Researcher: The target is an AsnC family transcriptional regulator from an unclassified Loktanella, possibly just one domain of it: MTTCVFVQIRCKPGTTYAVAEQIALREIHSELYSTSGEYDLLMKAYVPATSDVGHFVNESVAGIAGIERTMTTLTFKAF

The starting binder is an antibody Fv, numbered sequentially along each chain: VH: QVQLVQSGAEVKKPGSSVKVSCKASGGTFNNRDYSWVRQAPGQGLEWMGGIIPIYGTTNYAQKFQGRVTITADESTSTAYMELSSLRSEDTAVYYCARLLEFLQAFFFWGQGTLVTVSS VL: DIQMTQSPSSLSASVGDRVTITCRASQSDSSSLNWYQQKPGKAPKLLIYAASHRASGVPSRFSGSGSGTDFTLTISSLQPEDFATYYCQQTLNGPSTFGQGTKVEIK

Co-folded model of the target and the binder:
């Protein structure tokens, strides 16, 4: 069983494509979008049942240059 | 990492069909965009069509509309391209490739499958 | 469908030369123009995406520029491993299309 999360990612200016490429090459995301507003990317991801959600997200993006901030939204139920 | 492994070379007679497989590994299969690109000997790259397995949606190049069928099997993480009514000019190497949709570029390619059509 | 026209169709160059390949789209397409390198017997390899972004692992001597209908791939100092065929590609709505290719040969 997996948990669906949404991660908003703020990138340093000029780094959004490079950050998105690294996310995609790591196969972290189910879906990935550019967004307007305070954050630059929105990622949908599924966290494995064997993993802590917060730890999984942090480990998944660890070492990606250009990430300034992330905000993770847990989901409980799909309608 | 994502890998795309294609089925082996085939020799076919004119008028027959060929079905080439592309097995994906190392990532999510059904929510990704897979394309088929061919290359005749000494010629350039020619996009044939693509599929997004989760939606079953296909898009075909007009040149191949009516002769090409692209399908996917989620349970085996495999995409297929079938080309019917083969002619000698269909002799080519057939590649599968995976688009990174956010970046709109083919980052991952299969090794290619030679299909030879001869009498 | 967008047609992609590359120039030149072939060129000869020496190691160390600066090489420039151009691609013209029949319609404006600055956000999805890609460049690929292909060596004989091998699948194409992505070099540049989104007109100017170098893919991970691609040497810095490769650069892309352009917008609208006119795009350029530049190799600042040609190396022995760079002798190959280069293709531009667009991936916007409708069928994806490739340029006809540019073969770079050793002089």

Where do they meet?

Modeller: All structures and outcomes here are computed predictions, and real binding may differ. The target site includes a helix carrying Tyr17, Ala20, Glu21, Ala24 and Leu25, a loop with Glu27 and His29, and a strand from Ser30 to Tyr33 and Ser34.

Heavy-chain Arg32 and Arg98 form salt bridges with Glu27, while the heavy-chain CDR-H3 loop lays hydrophobic side chains against the helix and strand. Light-chain Tyr49 and the adjoining CDR-L2 cover Tyr17 and Glu21.

Researcher: What does light-chain Ser31→His do?

Modeller: The modelled interaction is essentially unchanged. Neither serine nor histidine makes steady contact with the target from this CDR-L1 position, so the starting sequence remains the working design.

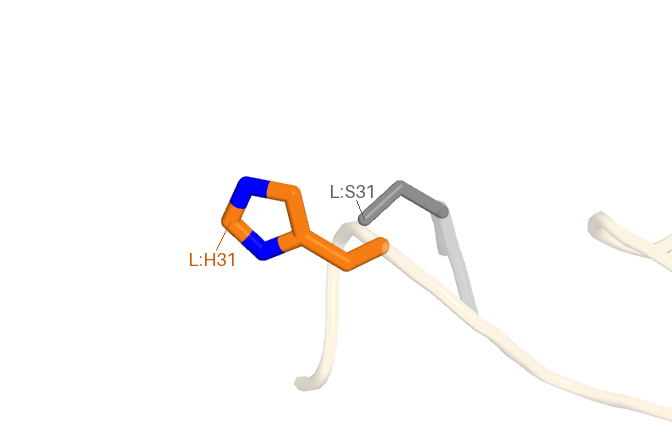
Light-chain Ser31→His, with no target residue near enough to draw; close-ups show old side chains in gray, new ones in orange and target residues in blue. Each close-up shows one of several predicted models, with close polar atoms joined by dashes; only those that persist from model to model count as bonds in the text.

Researcher: And heavy-chain Arg98→Ile?

Modeller: The calculation strongly disfavors it. Arg98, at the base of CDR-H3, pairs its positive charge with the target's Glu27. Isoleucine is short and uncharged and cannot form that salt bridge, which probably explains why the mutant has no reliable predicted placement on the target. Arginine stays.

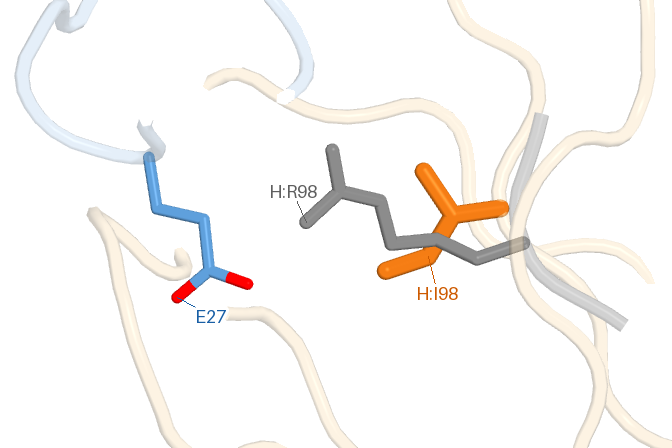
Heavy-chain Arg98→Ile beside target Glu27.

Researcher: How does heavy-chain Leu100→Ile fare?

Modeller: The modelled interaction gets stronger, and this mutant becomes the working design. Both side chains rest against Ala24 on the target helix, so the contacts don't explain the gain. Isoleucine branches closer to the backbone, and may fit the small alanine better or steady CDR-H3.

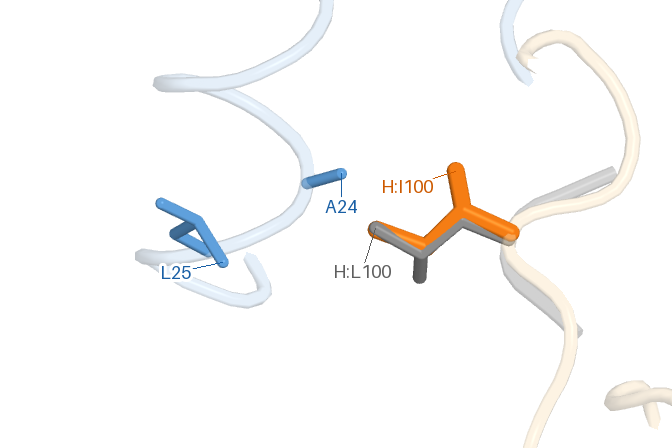
Heavy-chain Leu100→Ile with target Ala24 and Leu25.

Researcher: What about heavy-chain Arg98→Lys/Phe107→His?

Modeller: That pair is heavily disfavored and is dropped. The Arg98 salt bridge to the target's Glu27 and the Phe107 packing against Glu21 give way to a complex that cannot be modelled with confidence. Lysine keeps the charge but lacks arginine's broad hydrogen-bonding head, and histidine is smaller and more polar than phenylalanine. Either replacement could be responsible, or both.

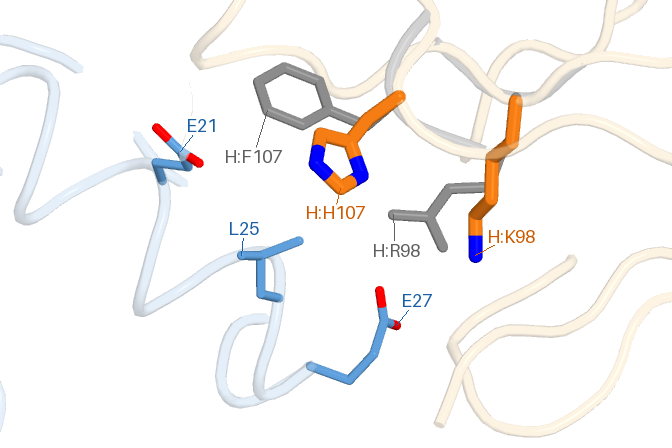
Heavy-chain Arg98→Lys/Phe107→His laid onto the earlier design's pose, with target Glu21, Leu25 and Glu27.

Researcher: And heavy-chain Phe107→Lys, by itself?

Modeller: The predicted interaction weakens, so Phe107 stays. Lysine might seem a natural partner for the target's Glu21, but it lies against Leu25 instead. Light-chain Tyr49 also loses its hydrogen bond and packing with Glu21. New contacts, from heavy-chain Phe102 to Tyr17 and light-chain Ser56 to Gln22, apparently don't compensate. A large ring at 107 may help hold the arrangement around Glu21 together.

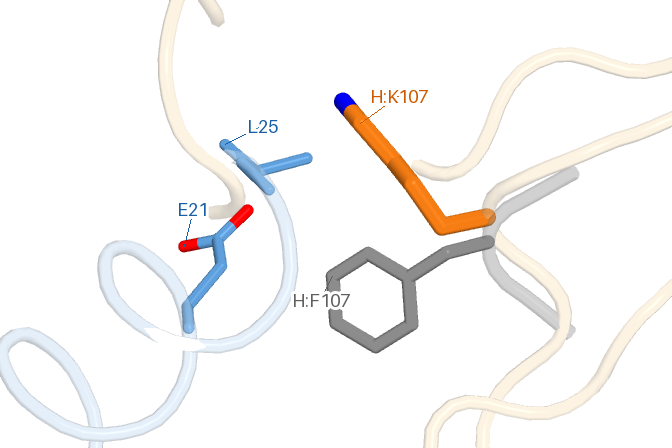
Heavy-chain Phe107→Lys near target Glu21 and Leu25.

Researcher: What happens with heavy-chain Phe102→Leu?

Modeller: The calculation shows no clear preference. In the working design, this CDR-H3 phenylalanine touches Ala20 on the target helix. Leucine meets Leu32 and Tyr33 on the strand instead, and light-chain Ser56 gains a hydrogen bond to Gln22. It looks like an even trade between hydrophobic contacts, suggesting that a ring is not essential here. The replacement isn't kept.

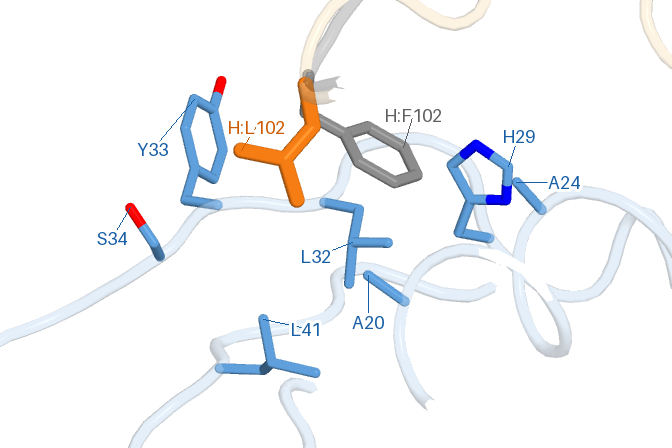
Heavy-chain Phe102→Leu among target residues including Ala20, Leu32 and Tyr33.

Researcher: How about light-chain Tyr49→Thr?

Modeller: It is strongly disfavored by the calculation. Although a framework residue, Tyr49 lies against the target's Tyr17 and Glu21 and hydrogen-bonds to Glu21. With threonine, no dependable binding arrangement emerges. It has a hydroxyl too, but probably cannot reach as far, and it offers no ring for packing. Tyrosine is retained.

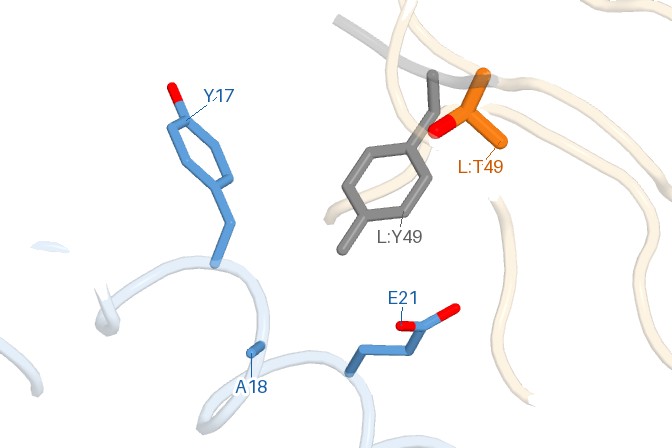
Light-chain Tyr49→Thr facing target Tyr17, Ala18 and Glu21.

Researcher: What comes of heavy-chain Thr28→Ile/light-chain Ala55→Leu?

Modeller: The modelled interaction gets weaker, and the pair is set aside. Heavy-chain position 28, in CDR-H1, loses its backbone hydrogen bond to the target's Glu27 and only grazes Glu27, His29 and Ser30. Light-chain Ala55 hardly reaches Glu21, whereas leucine presses against Glu21 and Leu25.

Elsewhere, heavy-chain Ile100 gains Leu25 and Phe102 gains Tyr17 and Glu21, but Leu103 leaves those same helix residues and Arg32 stops packing against His29. Added bulk may be shifting the interface, though neither replacement can be singled out.

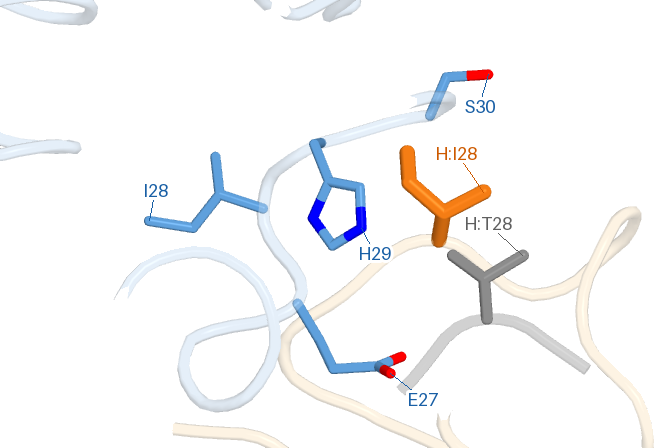
Heavy-chain Thr28→Ile beside the target's Glu27, Ile28, His29 and Ser30.

Researcher: And heavy-chain Phe102→Leu/Phe108→Ile?

Modeller: This mutant is disfavored and isn't carried forward. Leu102 again trades the target's Ala20 for Leu32 and Tyr33. At the end of CDR-H3, Phe108 rests on Leu25, while isoleucine makes no lasting target contact. Since Leu102 alone is about neutral, the loss points to position 108, where the smaller side chain seems to fall short of the helix.

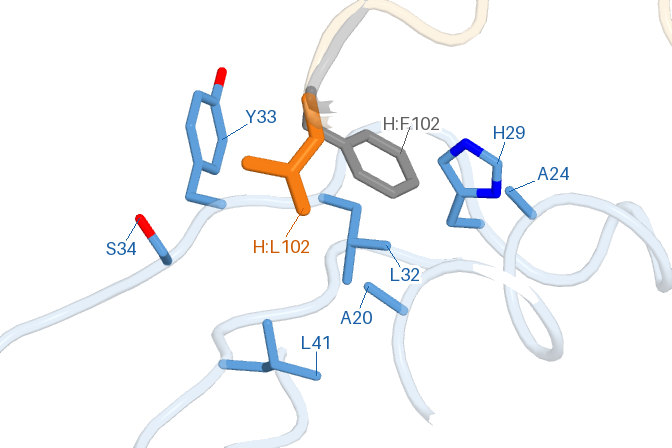
Heavy-chain Phe102→Leu with nearby target residues including Ala20, Leu32 and Tyr33.

Researcher: What is the result for heavy-chain Asn31→Phe/light-chain Tyr49→Lys?

Modeller: The modelled interaction becomes much weaker, so neither is kept. No trustworthy complex is predicted. Phenylalanine cannot reproduce the hydrogen bond from heavy-chain Asn31 to the backbone of the target's Ser30. Lysine at light-chain 49 could in principle pair with Glu21, but gives up the ring that covers Tyr17. The threonine mutant suggests that losing this tyrosine could be enough, leaving the effect of Phe31 unknown.

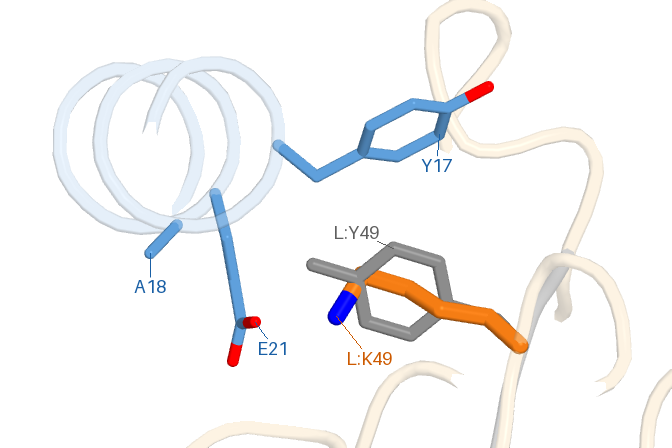
Light-chain Tyr49→Lys laid onto the earlier design's pose, with target Tyr17, Ala18 and Glu21.

Researcher: How does heavy-chain Phe102→Ile compare?

Modeller: The calculation favors it, and it joins Ile100 in the working design. Isoleucine keeps phenylalanine's contact with the target's Ala20 while also reaching Leu32, Tyr33 and Ser34. Its shape appears to let it span helix and strand, whereas leucine gains the strand at the expense of the helix.

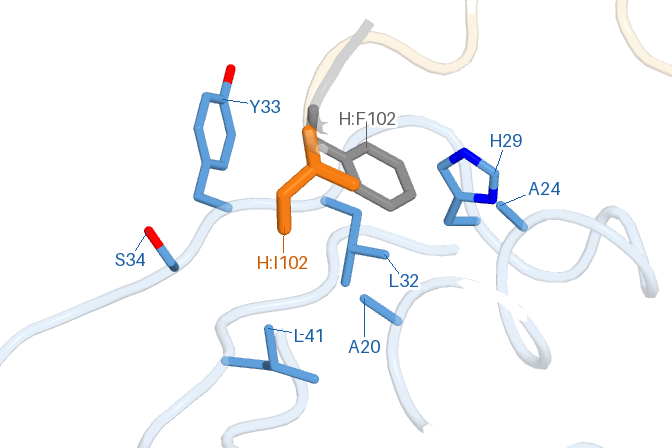
Heavy-chain Phe102→Ile among target residues including Ala20, Leu32, Tyr33 and Ser34.

Researcher: What about light-chain Tyr49→His?

Modeller: The predicted interaction is far weaker, and Tyr49 stays. In the working design, tyrosine now hydrogen-bonds to the backbone of the target's Tyr17 as well as to Glu21, and packs against both. With histidine, the antibody's position becomes uncertain. A smaller polar ring apparently cannot match tyrosine's combination of reach, flat surface and terminal hydroxyl.

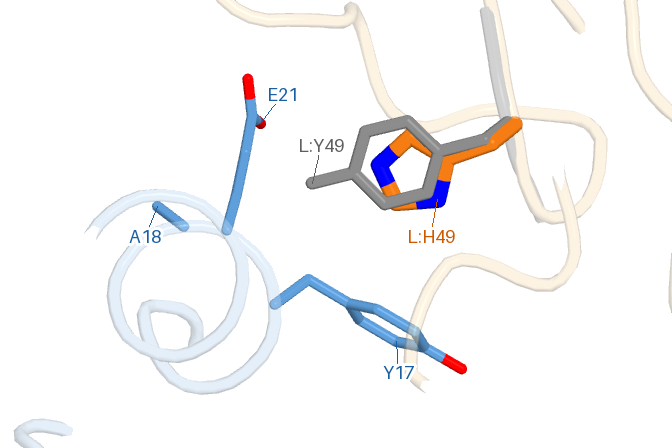
Light-chain Tyr49→His laid onto the earlier design's pose, with target Tyr17, Ala18 and Glu21.

Researcher: And heavy-chain Ile102→Asn/light-chain Ala55→Asn?

Modeller: Together they are sharply disfavored, and both are discarded. The mutant yields no convincing placement. Asparagine at heavy-chain 102 brings a polar amide to the largely hydrophobic patch that isoleucine covers, around the target's Ala20, Leu32 and Tyr33. That is a plausible cause, but light-chain 55 also grows from an alanine that just brushes Glu21, and its share cannot be separated.

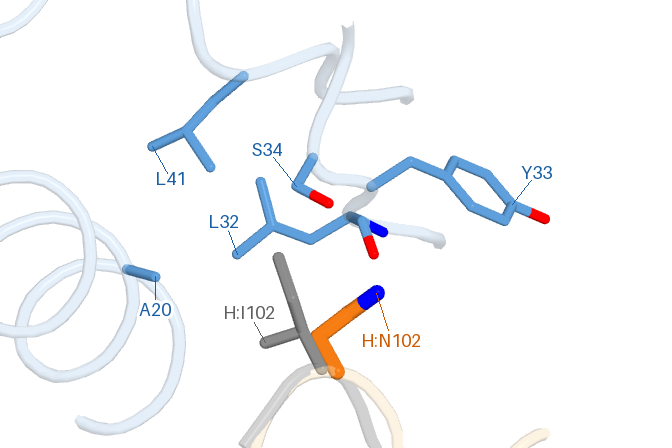
Heavy-chain Ile102→Asn laid onto the earlier design's pose, with target residues including Ala20, Leu32 and Tyr33.

Researcher: What does heavy-chain Thr28→Ile/Phe107→Tyr do?

Modeller: The modelled interaction gets stronger, and both replacements enter the working design. This time Ile28 preserves the backbone hydrogen bond to the target's Glu27, a bond that needs no particular side chain. Tyr107 keeps a ring against Glu21, adds a hydrogen bond to it and also contacts Leu25. Meanwhile heavy-chain Ile102 loses Ser34, and Leu103 loses Tyr17. The added hydroxyl is an appealing explanation, but neither replacement is tested alone, so the credit belongs to the pair.

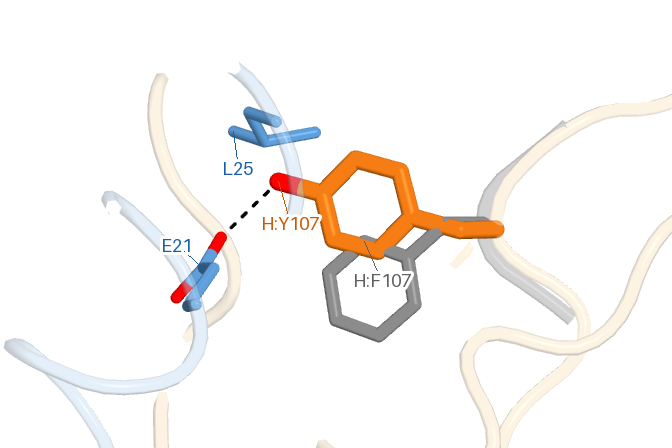
Heavy-chain Phe107→Tyr with target Glu21 and Leu25.

Researcher: And light-chain Ser31→His on this background?

Modeller: Again the prediction hardly moves. Neither residue engages the target consistently, so serine stays.

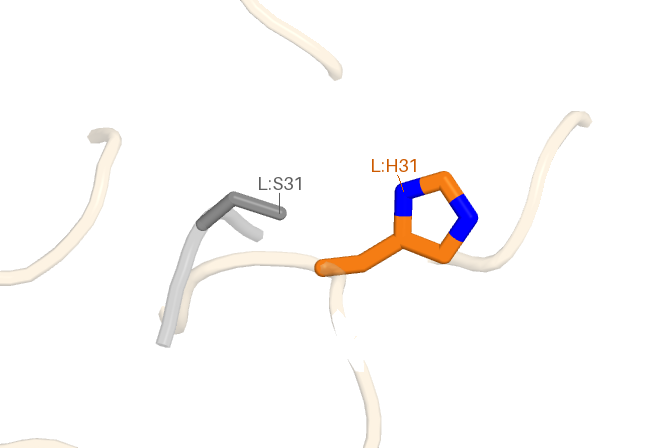
Light-chain Ser31→His, with no target residue close enough to be shown.

Researcher: Which design comes out best overall?

Modeller: The one carrying heavy-chain Thr28→Ile/Leu100→Ile/Phe102→Ile/Phe107→Tyr, with the light chain unchanged. The calculation favors it by a wide margin over the start, although confidence in its interface is only moderate.

Its sequence is: VH: QVQLVQSGAEVKKPGSSVKVSCKASGGIFNNRDYSWVRQAPGQGLEWMGGIIPIYGTTNYAQKFQGRVTITADESTSTAYMELSSLRSEDTAVYYCARLIEILQAFYFWGQGTLVTVSS VL: DIQMTQSPSSLSASVGDRVTITCRASQSDSSSLNWYQQKPGKAPKLLIYAASHRASGVPSRFSGSGSGTDFTLTISSLQPEDFATYYCQQTLNGPSTFGQGTKVEIK

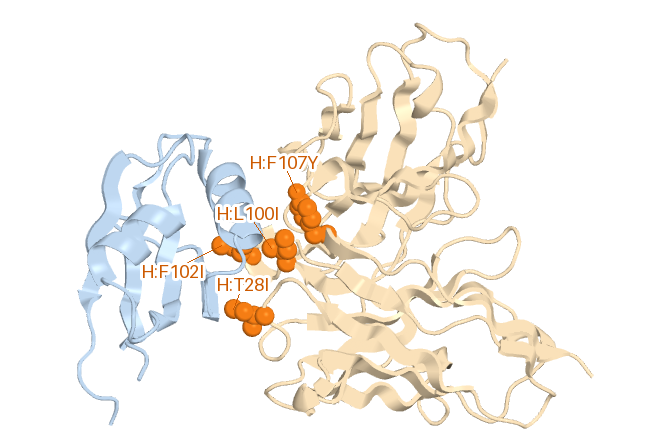
The whole final complex, with the target in pale blue, the binder in pale orange and side chains that differ from the start as orange spheres.

Researcher: So what does this target want from a binder?

Modeller: The predictions favor arginine at heavy-chain 98, meeting the target's Glu27 alongside heavy-chain Arg32. They favor compact, branched hydrophobic residues in CDR-H3: Ile100 on Ala24, and Ile102 spanning Ala20, Leu32 and Tyr33. Along the target helix they favor large aromatics: light-chain Tyr49 on Tyr17 and Glu21, heavy-chain Phe108 on Leu25, and heavy-chain Tyr107 hydrogen-bonding to Glu21, the last supported only in combination with heavy-chain Ile28.

They argue against replacing heavy-chain Arg98 or light-chain Tyr49, and against swapping a ring for lysine just because Glu21 is close. More tentatively, since the evidence comes from paired replacements, they disfavor a polar residue at heavy-chain 102, a smaller one at heavy-chain 108 and extra bulk at light-chain 55.